Student: The target is a PepSY domain-containing protein from Psychrobacillus lasiicapitis: MIHVRRGGLFSLVNPMQMQRITIEQAMQVARRQVPGQVIHVDLDMENGLLVYEVFISTAEGRVYQVDVNAKTGVIVDIDQESSAFFNK

The starting minibinder is: MRIYTVFVPPPKSGLTGAMIKDEDTKEITVRGYSDINPGPPSIPFSEWSKEEQEEVIRKGEELLKEWIEYKRRR

Co-folded model of the target and the binder:
């Protein structure tokens, strides 16, 4: 818990200190590319790259994993998931 | 692996609860999102009804366990 208010003494919102996009930003980026309902957003380090793994369930019942670079917000990969885990 | 999330609809609202676990610190946070477009949180978790809070926590812990197990086997 911080003692300061929005824009207070130790503001963490200014862009010069931000090193990672937010979970919400990653969801927005991914949904623009793959429309659907976000069901998971995980953060993982892959080969030195910090990545949001955004899982989206489409209206057709397919699930996609959209990987978003956590520092730049650029999509780096999109794969359709075929695991039976998602057959619900 | 650092962060896992699951999404849980509350029983009485159109808001979707997100349970977010940081595996490094073991901290868990819960946020509320709109069902139609999960964008920035619109309602702080502390402002949800007690019933919604309890349901999201219970359901979320179950889903989170299942999700983490799946991700680790993957």
């Amino acid at each position: 818990m911080i003692h300061v208010r929005r824009g207070g003494l130790f503001s963490l919102v200014n862009p010069m200190q931000m090193q990672r996009i937010t979970i919400e930003q990653a969801m927005q980026v991914a949904r623009r590319q793959v429309p659907g309902q976000v069901i998971h957003v995980d953060l993982d380090m892959e080969n030195g790259l910090l990545v949001y793994e955004v899982f989206i369930s489409t209206a057709e019942g397919r699930v996609y994993q959209v990987d978003v670079n956590a520092k730049t917000g650029v999509i780096v990969d999109i794969d359709q998931e075929s695991s039976a885990f998602f057959n619900k | 692996m650092r962060i896992y999330t699951v999404f849980v609809p509350p029983p009485k609202s159109g808001l979707t609860g997100a349970m977010i676990k940081d595996e490094d610190t073991k901290e868990i946070t819960v946020r509320g999102y709109s069902d139609i477009n999960p964008g920035p949180p619109s309602i702080p978790f502390s402002e949800w009804s007690k019933e919604e809070q309890e349901e999201v926590i219970r359901k979320g812990e179950e889903l989170l366990k299942e999700w983490i197990e799946y991700k680790r086997r993957r």

Where do they meet?

Tutor: The binder's first strand runs along the target's strand from Val38 to Leu43. Its helix lies over the target's Phe55, Phe85 and Phe86, near acidic Asp42 and Glu53, while its third strand faces a target helix bearing Glu24 and Met27. All structures and binding effects here are computed predictions, not measurements.

Student: In the first trial, binder Thr5 changes to Ile. How does binding compare with the start?

Tutor: It is predicted to be far worse. Thr5, in the first strand, hydrogen-bonds to the backbone of target Val41. Ile keeps a backbone pairing there and touches target Ile23, but bonds to target His40 and Asp42 disappear and the binder shifts. Ile has no hydroxyl, which probably matters against a strand's polar edge.

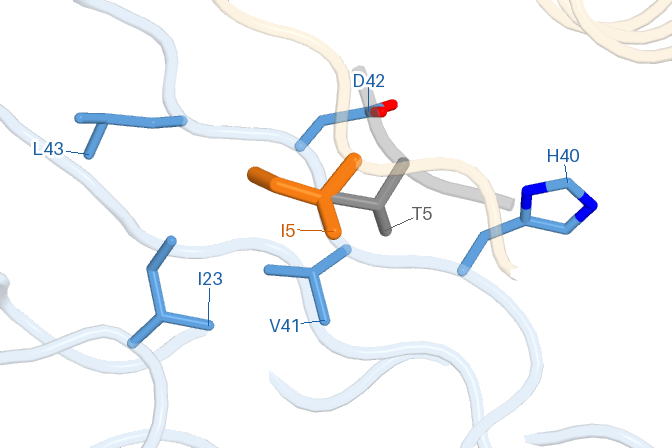
Thr5 to Ile beside target Ile23, His40, Val41 and Asp42, with the old side chain gray, the new one orange and target residues blue. Here and below, any dashes link polar atoms that lie close in one sampled model; the text follows the consensus of the predictions, so the two can differ.

Student: Is Lys71 to Arg a downgrade?

Tutor: No, a predicted upgrade, and it becomes the working design. This helix position keeps its salt bridges to target Asp42 and Glu53 and now also rests against target Phe55. That added contact with the aromatic ring may explain the gain, though contacts elsewhere change too.

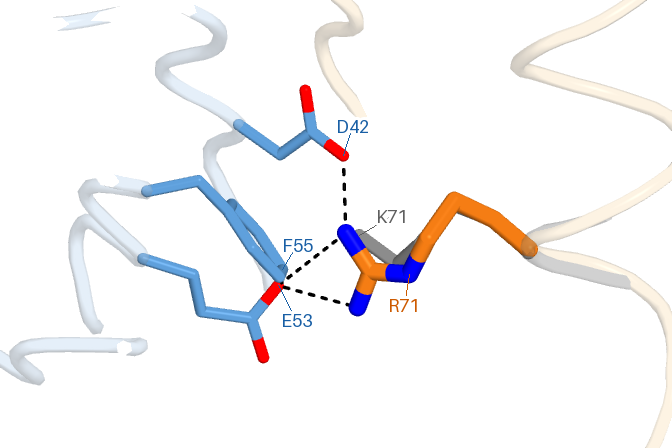
Lys71 to Arg, with target Asp42, Glu53 and Phe55.

Student: Are Arg31 to His, Glu66 to Asn and Tyr70 to Met likely to make the binder stickier?

Tutor: No, likely less sticky. In the binder's third strand, His31 trades a salt bridge with target Glu24 for a backbone bond to target Gly7. On the helix, Met70 keeps target Phe85 but loses Ser83 and Phe86, while position 66 stays marginal. The binder also shifts, and either loss could contribute.

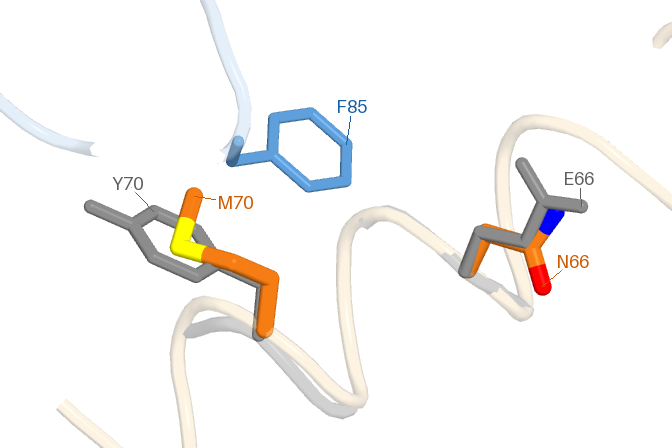
Tyr70 to Met and Glu66 to Asn, near target Phe85.

Student: How do Tyr4 to Val, Asn37 to Leu and Trp67 to Ala compare with the working design?

Tutor: Predicted binding is far worse, with no reliable placement on the target. The binder's strand residue Tyr4 and loop residue Asn37 only graze it. Helix residue Trp67, however, sits among target His40, Asp42, Phe55, Phe85 and Phe86, and hydrogen-bonds to Asp42. Losing that ring is the likeliest cause, though this trial cannot isolate it.

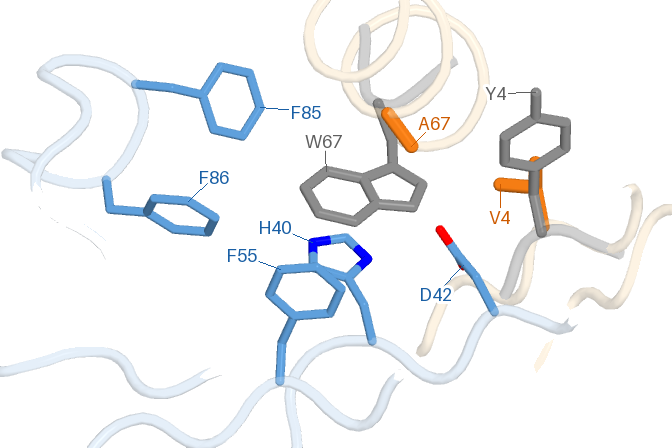
Trp67 to Ala and Tyr4 to Val, with target His40, Asp42, Phe55, Phe85 and Phe86.

Student: Should Val6 to Met, Phe7 to Tyr and Ile36 to Pro count as a downgrade?

Tutor: Yes, a large predicted one, leaving the complex uncertain. In the first strand of the working design, Val6 touches target His40, and Phe7 nestles against target Met27 and Val38 through Val41. Loop residue Ile36 meets target Glu24 and Met27. An added hydroxyl might suit Phe7's largely greasy site poorly, but the changes are confounded.

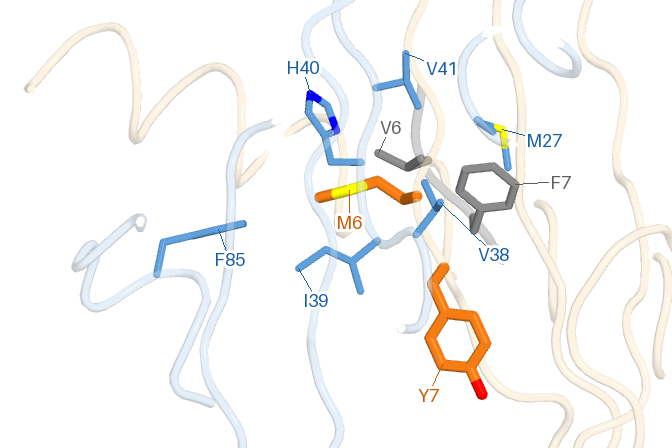
Phe7 to Tyr and Val6 to Met, with target Met27, Val38, Ile39, His40 and Val41.

Student: Is Val6 to Met alone likely to make it stickier?

Tutor: No, likely far less sticky. Met still touches target His40, and binder Phe7 even gains a backbone bond to target Ile39, so the contacts don't explain the drop. Perhaps branched valine supports the strand better. This change alone could account for much of the previous result.

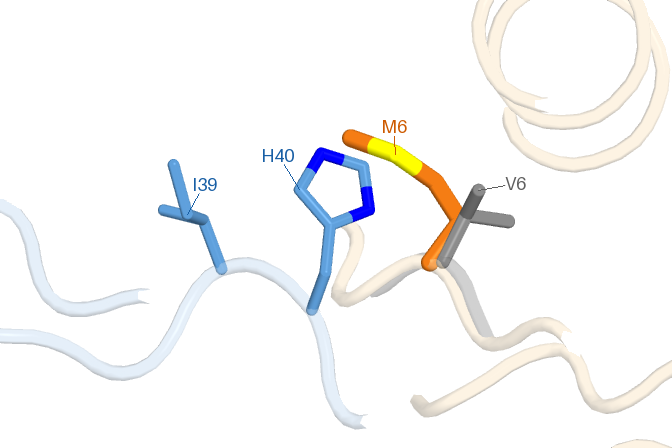
Val6 to Met, beside target Ile39 and His40.

Student: How does the binder fare with Thr5 to Phe, Arg31 to Tyr and Tyr33 to Lys?

Tutor: Far worse in the prediction, with no dependable binding arrangement. The changes remove Thr5's hydroxyl and both third-strand partners of target Glu24: the charge of binder Arg31 and the hydroxyl of Tyr33. Any of these losses could matter.

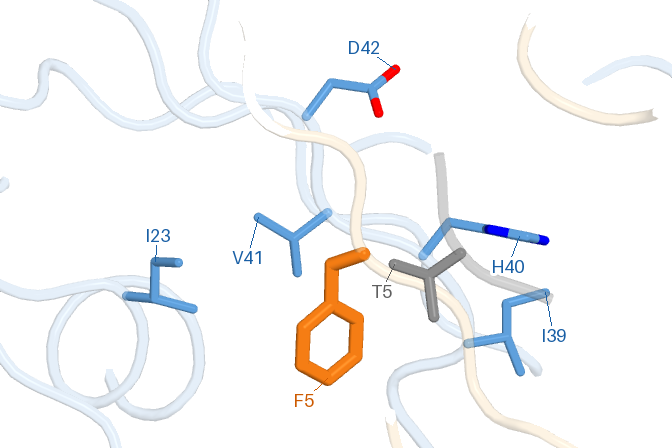
Thr5 to Phe, with target Ile23, His40, Val41 and Asp42.

Student: Is Ile20 to Tyr a downgrade?

Tutor: Yes, a predicted downgrade. Both side chains touch target Ile23 from the binder's second strand, but with Tyr, binder Thr5 loses its backbone pairing with target Val41. The bulkier ring may nudge the neighboring strand, though that is uncertain.

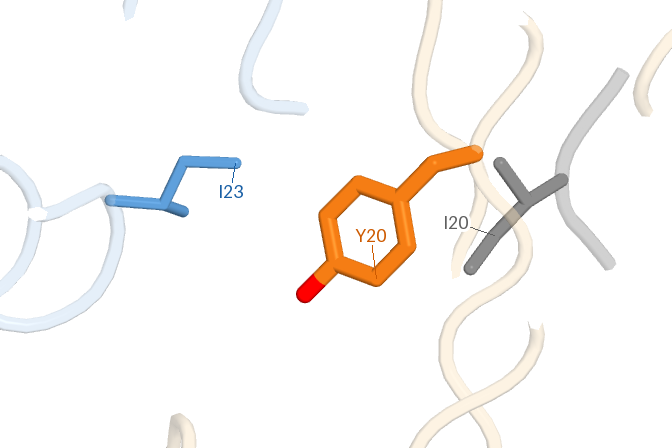
Ile20 to Tyr, beside target Ile23.

Student: Would Arg2 to Lys, Tyr70 to Trp and Arg71 to Gln make it stickier?

Tutor: No, likely less sticky. Lys2, in the first strand, gains a salt bridge to target Asp44. But Trp70 loses target Phe86, and Gln71 exchanges its salt bridges and Phe55 contact for a hydrogen bond to target Asp42. The helix's losses seem to outweigh the gain.

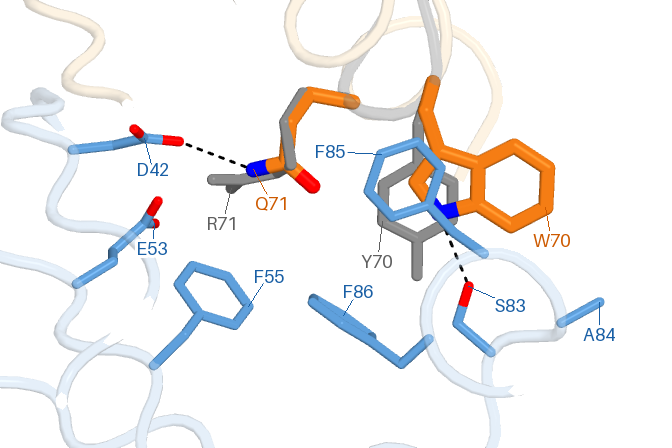
Tyr70 to Trp and Arg71 to Gln, with target Asp42, Glu53, Phe55, Ser83, Phe85 and Phe86.

Student: How do Glu66 to Trp, Trp67 to Phe and Arg71 to Tyr compare?

Tutor: The variant is expected to bind far worse, and its position is unresolved. Glu66 hardly reaches target Phe85, but Phe67 lacks the ring NH that Trp can offer target Asp42, and Tyr71 puts a rigid ring where a flexible chain lay. Simply adding aromatics to this helix does not appear to help.

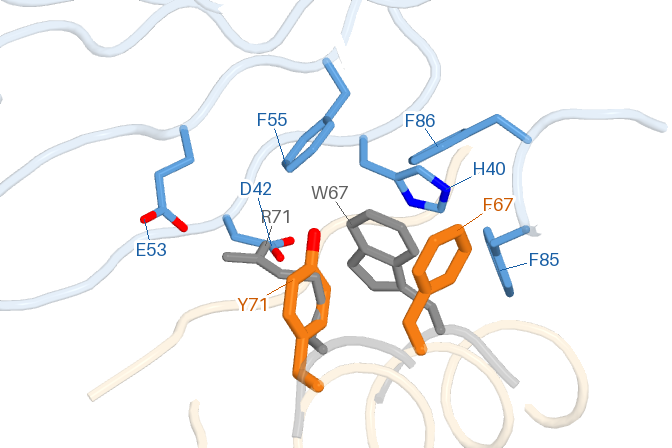
Trp67 to Phe and Arg71 to Tyr, with target His40, Asp42, Glu53, Phe55, Phe85 and Phe86.

Student: Are Met1 to Trp, Asn37 to Ser and Glu66 to Tyr a downgrade?

Tutor: Yes, a large predicted downgrade, with no trustworthy model of the complex. Terminal Met1 only brushes target Leu43 and Asp44 in the working design, and the other two positions are equally peripheral. Those contacts leave the result unexplained.

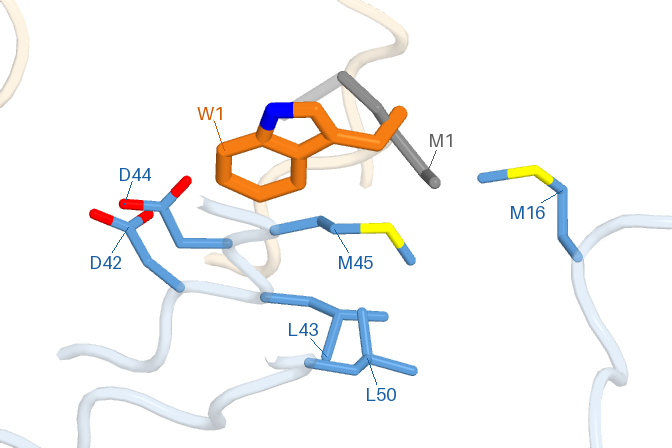
Met1 to Trp, near target Leu43, Asp44, Met45 and Leu50.

Student: Are Ile3 to Glu, Arg31 to Leu and Gly39 to Pro likely to add stickiness?

Tutor: No, likely far less sticky, and the binder finds no convincing placement. Strand residue Ile3 pairs with target Leu43 and leans on its side chain, a poor setting for a charge. Leu31 cannot form the salt bridge to target Glu24. Binder Gly39 has no steady contact, but proline could strain its loop.

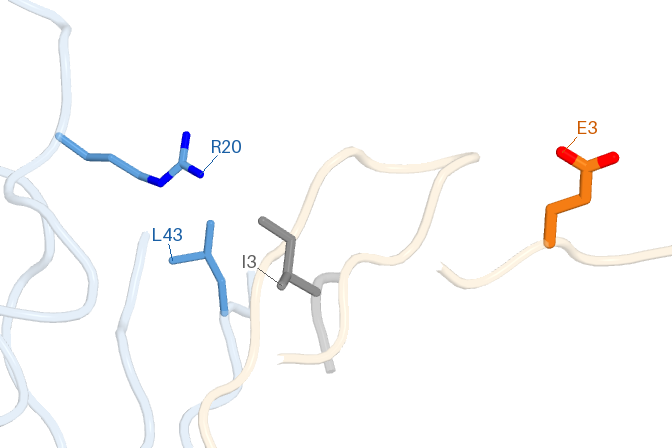
Ile3 to Glu, with target Arg20 and Leu43.

Student: How does binding compare after Ile3 to Leu, Pro10 to Ala and Glu61 to Leu?

Tutor: It is predicted to be better, and all three enter the working design. Leu3 preserves the backbone bond and greasy contact with target Leu43. Loop position 10 and helix position 61 have no steady target contact before or after. The contacts don't explain the gain, particularly as binder Thr5 loses its backbone pairing with target Val41.

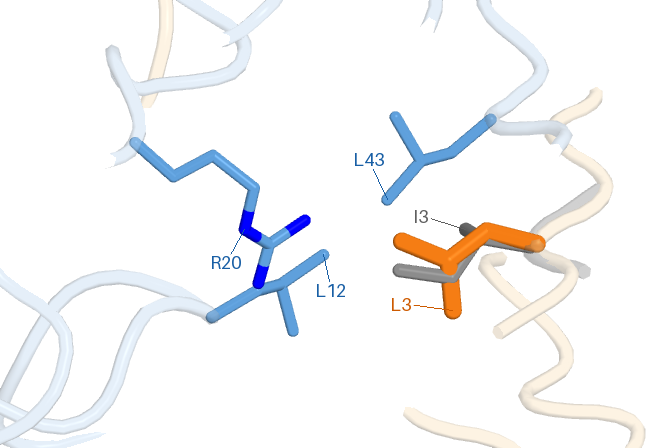
Ile3 to Leu, with target Leu12, Arg20 and Leu43.

Student: Is Trp67 to Ala by itself a downgrade?

Tutor: Yes, a large predicted downgrade, with no credible docked arrangement. A methyl group can neither fill the space among target His40, Phe55, Phe85 and Phe86 nor hydrogen-bond to Asp42. With the change isolated, Trp67 looks like an anchor.

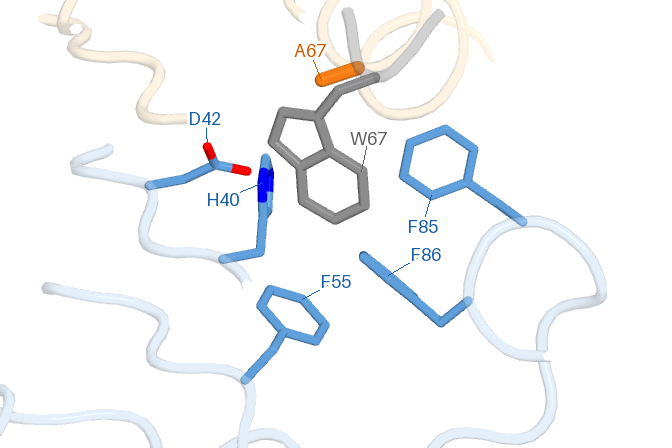
Trp67 to Ala, with target His40, Asp42, Phe55, Phe85 and Phe86.

Student: Would Lys21 to Tyr, Pro38 to Ala and Arg71 to Met make the binder stickier?

Tutor: Yes, likely stickier, and all three are carried forward. Position 21, in the second strand, has no steady target contact, and loop position 38 still only skims target Gln28. Met71 gives up both salt bridges but stays against target Phe55, while binder Arg74 gains a hydrogen bond to target Gln65. Covering Phe55 may therefore matter more than charge, although no single change can take the credit.

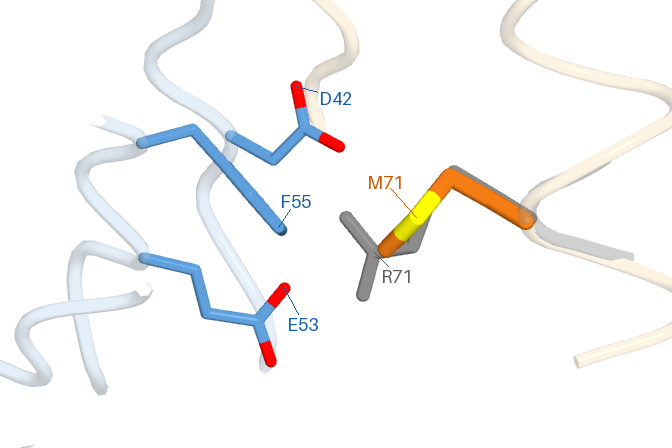
Arg71 to Met, with target Asp42, Glu53 and Phe55.

Student: How does Tyr70 to Asn compare with the working design?

Tutor: It is predicted to bind worse. Asn still touches target Phe85 but loses Phe86 and the hydrogen bond to Ser83. It is probably too short to span that patch.

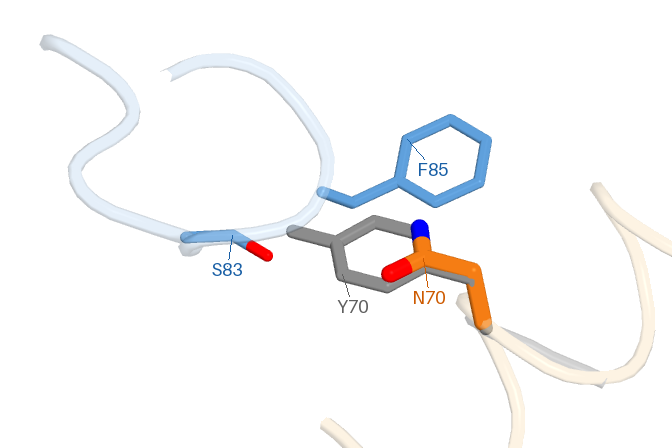
Tyr70 to Asn, beside target Ser83 and Phe85.

Student: Which design is best overall?

Tutor: The one with Leu3, Ala10, Tyr21, Ala38, Leu61 and Met71. It has a confidently modelled interface and is predicted to bind far better than the start: MRLYTVFVPAPKSGLTGAMIYDEDTKEITVRGYSDINAGPPSIPFSEWSKEEQEEVIRKGLELLKEWIEYMRRR

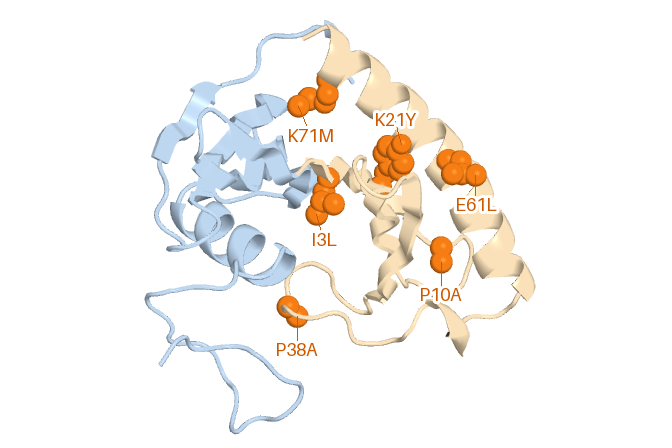
The final complex, with the target pale blue, the binder pale orange and side chains that differ from the start as orange spheres.

Student: So what does this target want from a binder?

Tutor: The predictions favor a strand paired along the target's Val41 to Leu43, with an aliphatic residue at binder position 3, Thr at 5 and Val at 6. On the helix, they favor Trp67 in the target's aromatic cluster, Tyr70 spanning target Ser83, Phe85 and Phe86, and a long, flexible Met or Arg at 71 against target Phe55. Binder Phe7 against the greasy patch, and Arg31 and Tyr33 facing target Glu24, also look worth keeping, though they change only in combinations. The predictions argue against Ile at 5, Met at 6, Tyr at 20 and shrinking the side chains at 67 or 70.